# Tuning a nanobody against transthyretin-like protein 1

The target, transthyretin-like protein 1 from Caenorhabditis elegans: GKIGRLQSVAVSGQLNCLGKPAVGVRIDLMESDNNGEETGIIDDNDFMGYTYTDSAGFFNMSGSEVEISGIEPYVNIFHKCNDGLSPCQRQLRVDIPKSATASGPAPNETFSIGTLELSSRKVIGERRSCAYRNLTQTS

The starting binder, a 117-residue nanobody: QLQLVESGGGLVQAGGSMRLSCAASGSISGYAYGWHRQAPGKQRELVAAIRDGSTYYDDSVKGRFTISRDNTKNTVYLQMNSLKVEDTAVYYCARIYYYGPGDSFYWGQGTQVTVSS

The two are predicted to dock like this:
């Protein structure tokens, strides 16, 4: 079993692509095991759940993890916005502040990332990922 | 807990150059960092951002400002060249959680940049 205390986070938001809802976009809720760095090594302790954006581009999700220190949550957004015929998907990491985390199995409040335009020039530092390349998306 | 300390601001003549530094208390690798500025009576605006090897610049500073980082010193820099009076503002270093309306940031205390004609 894991050693530490149970901690949780809830996150929501809306994704757009070129001004329209980004529908069916895969979102993974993650916990960092290296102070905010993705190491390329993934185990069950890093993954807290997943969802997909709905027909309006909205998502809402939560997860929990037992950790000795405070959890450092983030989401990975896998999308093909403005991506043409490029293989696989763009993987965007959006960090969640530690102030949005709570002790116990469920937080009282959901942290909102607001509305994110996936085509924005402010979207930097994406990776290319083939993890979900066979998923059907309408974004 | 994250601490961000800005330095390097001050008074400079128009056309001059200045470099701002933002020292973080922990690793900056993998995180998005940026410089925002707030002029008197105006809203705080993002002028440049960096995440690993990728950068963003607002059109008002593109070609004049350069954001960079040194992961070994956990420091983010803003090199400002060809400064204009309009660049006068308090400059804030921030870790950036997300970009858009209602952005979520962790802020430093800011450093004043004053550009005189």
């Amino acid at each position: 079993g894991k050693i530490g205390r149970l901690q949780s986070v809830a996150v929501s938001g809306q994704l757009n692509c070129l001004g329209k809802p980004a529908v069916g976009v895969r979102i993974d809720l993650m916990e960092s095991d290296n102070n905010g760095e993705e190491t390329g090594i993934i185990d069950d302790n890093d993954f807290m759940g997943y969802t997909y954006t709905d027909s309006a581009g909205f998502f809402n999700m939560s997860g929990s993890e037992v950790e000795i220190s405070g959890i450092e949550p983030y989401v990975n957004i896998f999308h093909k916005c403005n991506d043409g015929l490029s293989p696989c998907q763009r993987q965007l990491r959006v960090d969640i502040p530690k102030s949005a985390t709570a002790s116990g199995p469920a937080p009282n409040e959901t942290f909102s990332i607001g509305t994110l335009e996936l085509s924005s020039r402010k979207v930097i530092g994406e990776r290319r990922s083939c993890a979900y390349r066979n998923l059907t998306q309408t974004s | 807990q994250l601490q961000l300390v800005e330095s390097g601001g001050g008074l400079v003549q128009a056309g001059g150059s200045m470099r701002l530094s933002c020292a973080a208390s922990g690793s900056i690798s993998g995180y998005a960092y940026g410089w925002h500025r707030q002029a008197p009576g105006k809203q705080r605006e993002l002028v440049a951002a960096i995440r690993d090897g990728s950068t963003y610049y607002d059109d008002s500073v593109k070609g004049r400002f350069t954001i960079s980082r040194d992961n070994t010193k956990n420091t983010v820099y803003l090199q400002m060249n060809s400064l204009k009076v309009e660049d006068t503002a308090v400059y804030y270093c921030a870790r950036i959680y997300y970009y858009g309306p209602g952005d979520s940031f962790y802020w430093g205390q800011g450093t004043q940049v004053t550009v005189s004609s």

The site combines target strand residues around R93 and D95 with loops that carry E37, P97 and the stretch from R121 to G125. Numbering runs sequentially along each chain and follows no antibody scheme. All structures and binding effects here are computed, and none are measured.

## CDR1 and the contacts around target D95

The first design combines Y31E and R51K. Binder Y31 hydrogen-bonds to the backbone of target N35 and G36 and rests on D95. Binder R51 forms a salt bridge with target D95, bonds to the R93 backbone and lies against I124 and G125. The predicted interface is far worse than that of the running best, the starting nanobody. No reliable bound arrangement emerges. A carboxylate near target D95 could be repelled, but the two mutations cannot be separated.

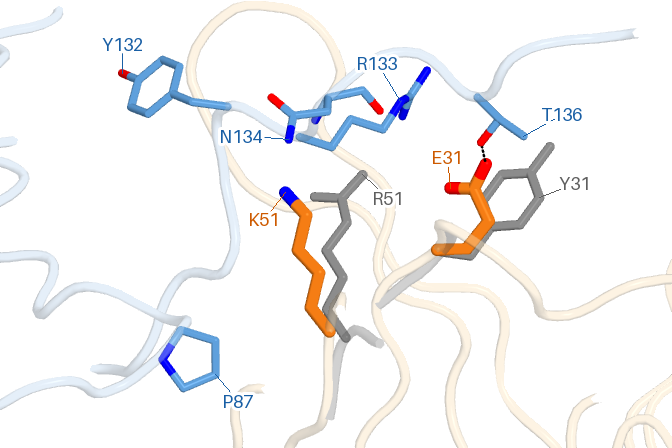
R51K and Y31E, with old side chains gray, new ones orange, and target P87, Y132, R133, N134 and T136 blue. Each close-up shows one of several predicted models, with close polar atoms joined by dashes; the description keeps to bonds found in a majority of the models.

Next, Y97L replaces a CDR3 tyrosine that lies across target D95, I96 and P97. Its computed effect is to weaken binding greatly. The binder cannot be placed with confidence, which suggests that, with its present neighbours, this position depends on the broad ring.

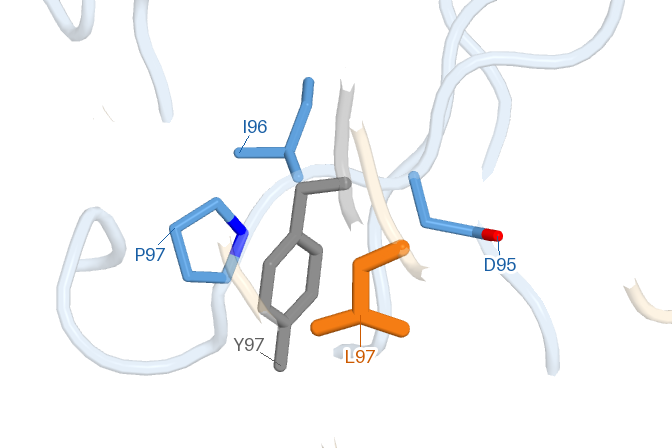
Y97L beside target D95, I96 and P97.

S27N lengthens a CDR1 serine that hydrogen-bonds to target E37. The predicted verdict is impaired binding. The asparagine bonds to target T39 and the G36 backbone, but binder Y57 loses its backbone bond to target R121. Gains at one edge may come at the cost of fit at another.

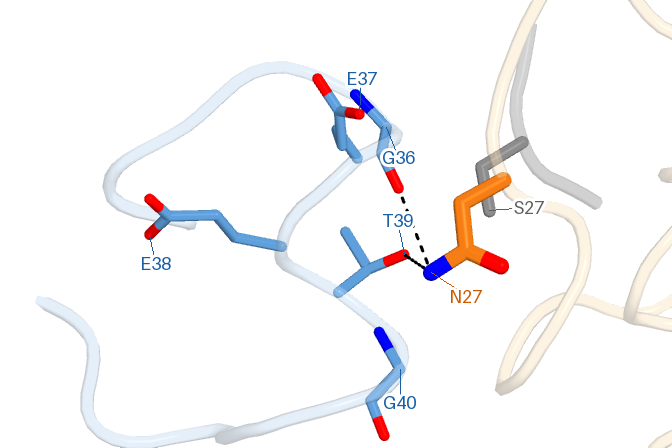
S27N with the target loop from G36 to G40.

## CDR2 and its neighbouring loops

R51N, S54L and T55Y change CDR2 together. Binder R51 reaches from target D95 to G125, binder S54 touches target I124 and bonds to the G125 backbone, and binder T55 only grazes I124. With these mutations, the nanobody is expected to bind far less avidly. It finds no convincing position, perhaps because the salt bridge and the serine hydroxyl go at once.

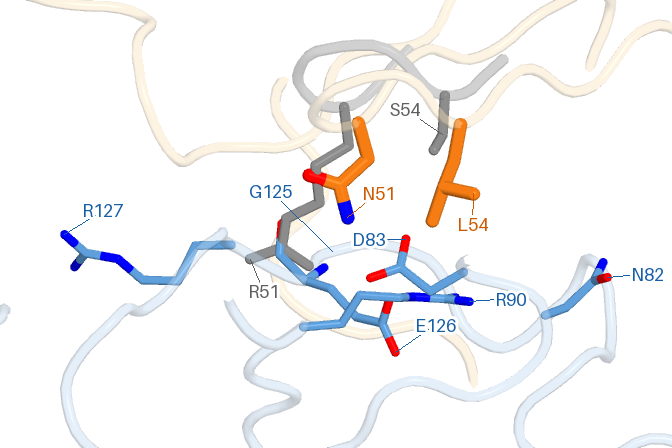
R51N and S54L with target N82, D83, R90 and G125 to R127.

Back in CDR1, S29N alters a serine that just brushes target G36 and E37. It renders the modelled binder about as potent as before. The asparagine holds no lasting contact, so this position probably contributes little. Binder F105 now meets target P97, but the starting sequence remains the running best.

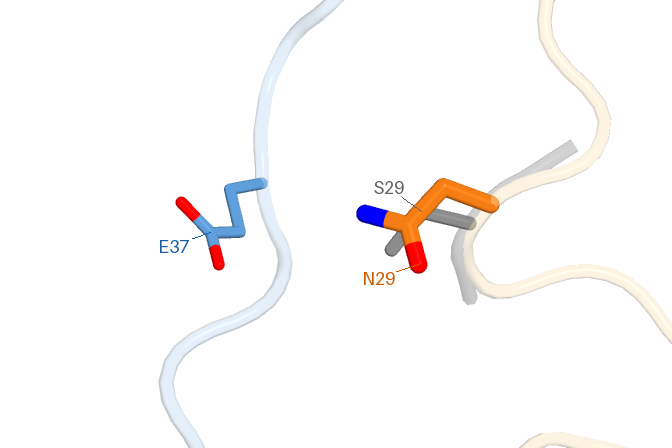
S29N near target E37.

Y31R, R51F and Y97L replace three binder residues, one per CDR, that all touch target D95. In the model, this trio makes the nanobody far less sticky. Without a trustworthy complex, there are no contacts to show which mutation is responsible.

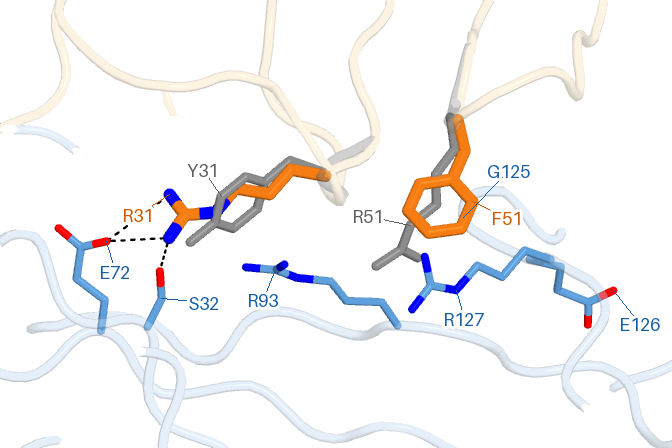
R51F and Y31R with target S32, E72, R93 and G125 to R127.

Y97T, Y99V and D103V all fall in CDR3. Binder Y97 covers target D95 to P97, binder Y99 leans on target K122 and I124, and binder D103 has no stable partner on the target. The computed interface is much poorer than the running best's, and its geometry is uncertain. Two short, branched side chains plausibly cannot fill the space of two rings, though D103V may contribute.

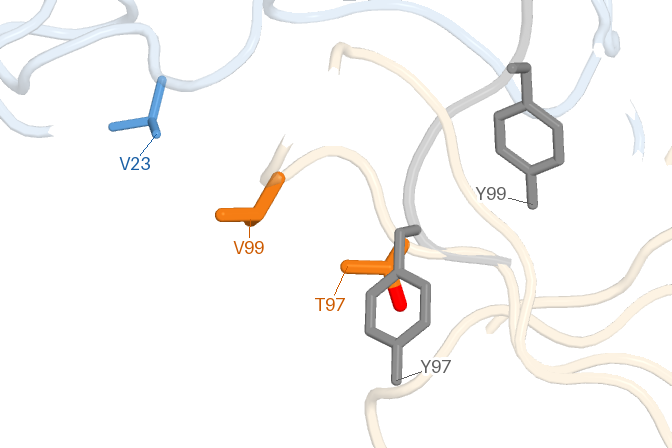
Y99V and Y97T with target V23.

R51W alone removes the arginine that pairs with target D95 and lies against R93, I124 and G125. What it does to predicted binding is leave it roughly as is. The binder shifts, and the indole covers target V123 to G125 and bonds to the E126 backbone. These gains may offset the lost salt bridge and some lost packing nearby. The mutation is not kept.

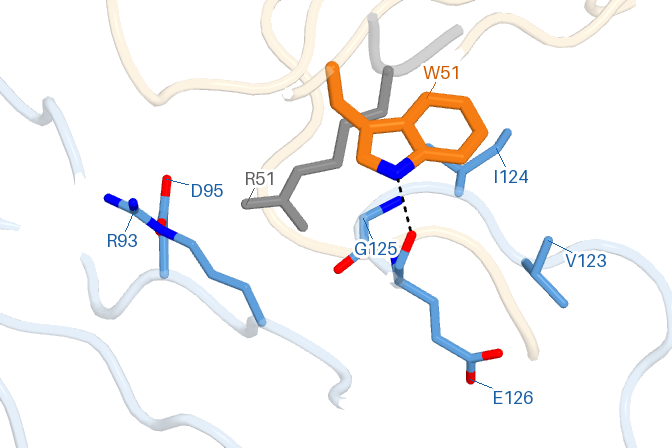
R51W with target R93, D95 and V123 to E126.

## CDR3 and the surface around target P97

F105Y adds a hydroxyl to a CDR3 ring with no consistent target contact. Once it is introduced, the predicted verdict is improvement. The tyrosine settles against target P97, and the gain may reflect the favourable stacking of aromatic rings on proline. This design becomes the running best.

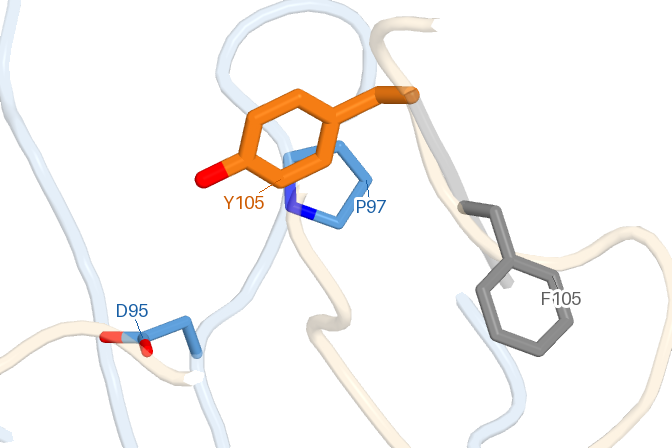
F105Y with target D95 and P97.

On that background come Y31R, Y97L and Y105H. Binder Y31 currently touches target G36, E72 and D95, binder Y97 touches target D95 and P97, and binder Y105 touches P97. The model suggests that the nanobody now binds more avidly, and all three mutations carry forward.

The binder repositions, and its R31 takes over the salt bridge to target D95 from its R51, despite the nearby positive charge of target R93. Binder L97 keeps the packing and adds a backbone-to-backbone bond with target D95, while binder H105 reaches target P97 and F111. Y97L fared badly alone, and also with Y31R and R51F, so the benefit seems to belong to the combination.

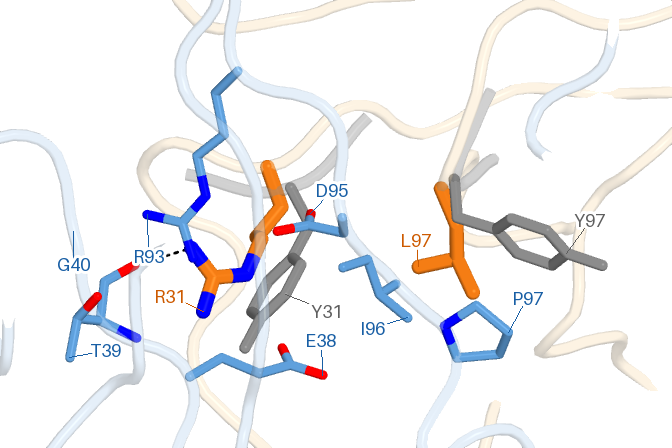
Y31R and Y97L with target E38 to G40, R93 and D95 to P97.

## Between the target strand and the I124 loop

R51A trims a binder arginine that still bonds to the target R93 backbone and touches R93, I124 and G125. It renders the binder far less potent in the prediction. The alanine reaches only target I124, and binder L46, S54 and Y98 each lose a contact. New salt bridges, from binder D52 to target R127 and binder R95 to target D95, apparently fail to compensate in this background.

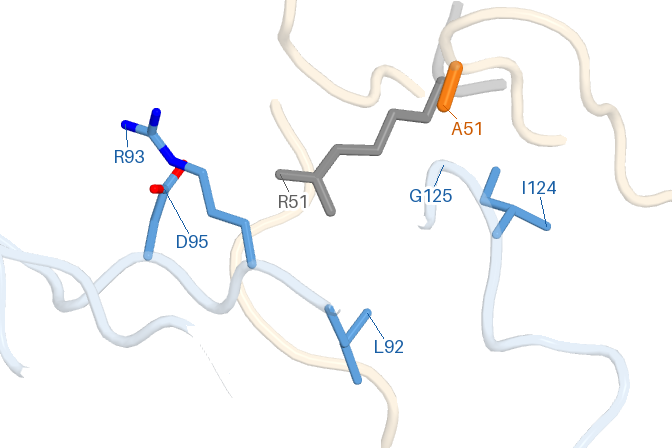
R51A with target L92, R93, D95, I124 and G125.

S54V, L97T and H105Y come next. Binder S54 sits on target I124, binder L97 on target D95 and P97, and binder H105 on target P97 and F111. The modelled nanobody is much less sticky and has no dependable docking position. Tyrosine at 105 helped earlier, so suspicion falls on the two beta-branched residues, although the repositioned interface may also prefer histidine.

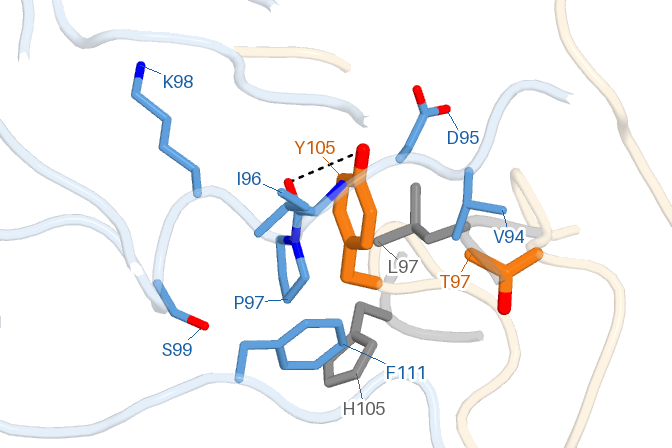
H105Y and L97T with target V94 to S99 and F111.

R51A returns, now with D103G. The binder arginine spans target R93, I124 and G125, while the CDR3 aspartate makes no lasting target contact. The predicted interface is slightly better than that of the running best, and both mutations are kept. Binder A51 again touches only target I124, and the glycine gains no steady partner.

Since R51A alone was so costly, D103G accounts for the rescue, but the contacts do not explain it. Glycine may let CDR3 relax, or removing a negative charge may balance the loss of a positive one.

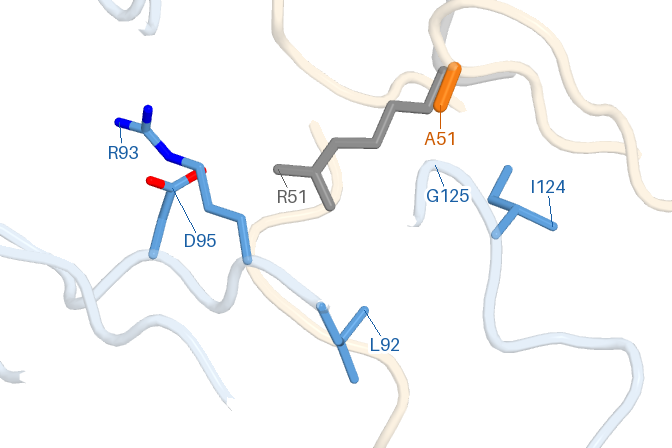
R51A shown among target L92, R93, D95, I124 and G125.

A32P changes a CDR1 alanine that does not consistently reach the target. Its computed effect is to strengthen binding, giving a new running best. The proline rests on target I124, and binder R31, Y98 and Y99 gain packing with target R93, P97 and V123, respectively. The ring probably supplies nonpolar surface while steadying the loop beside binder R31.

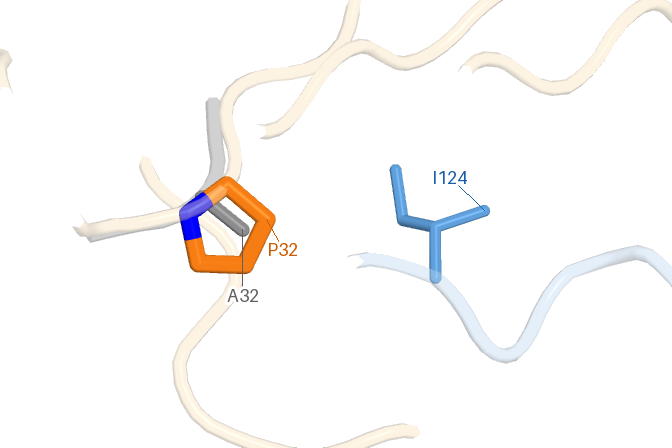
A32P next to target I124.

S27Y, Y56M and H105L involve all three CDRs. Binder S27 skims target E37 and T39, binder Y56 lies along target R121 and K122, and binder H105 meets target P97. The predicted verdict is severe impairment, with no well-defined complex. Flat rings suit both proline and long basic side chains, so losing two may hurt, as may the added bulk at binder position 27.

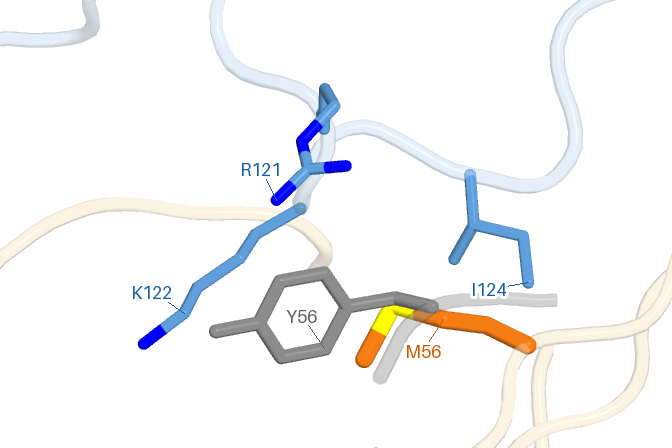
Y56M with target R121, K122 and I124.

## What the target wants

The best design carries Y31R, A32P, R51A, Y97L, D103G and F105H. It is predicted to bind far better than the start, through a confidently modelled interface.

Its sequence: QLQLVESGGGLVQAGGSMRLSCAASGSISGRPYGWHRQAPGKQRELVAAIADGSTYYDDSVKGRFTISRDNTKNTVYLQMNSLKVEDTAVYYCARILYYGPGGSHYWGQGTQVTVSS

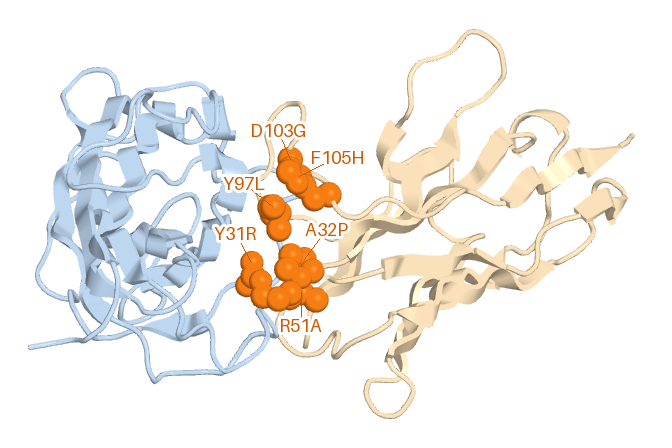
The final complex, with the target pale blue, the binder pale orange, and side chains that differ from the start as orange spheres.

The predictions favour a positive partner for target D95, here binder R31, alongside a backbone bond from binder L97. Around the target's nonpolar residues they favour rings: binder H105 on target P97, binder Y98 across target V94, P97, F111 and I113, and binder Y99 against target V94, L116 and V123.

Target I124 takes compact nonpolar contacts from binder P32 and A51, though the alanine is favoured only together with G103. The best design also keeps binder S54 bonded to the target G125 backbone, binder L46 and Y56 against target K122, and binder D59 paired with target R121.

The predictions argue against asparagine at binder position 27 and, less firmly because the mutations came in groups, against glutamate at 31, threonine at 97, aliphatic residues at 54, and losing the rings at 56, 99 or 105. Positions 51 and 97 are best judged in context, since the same side chain appears in both poor and improved designs.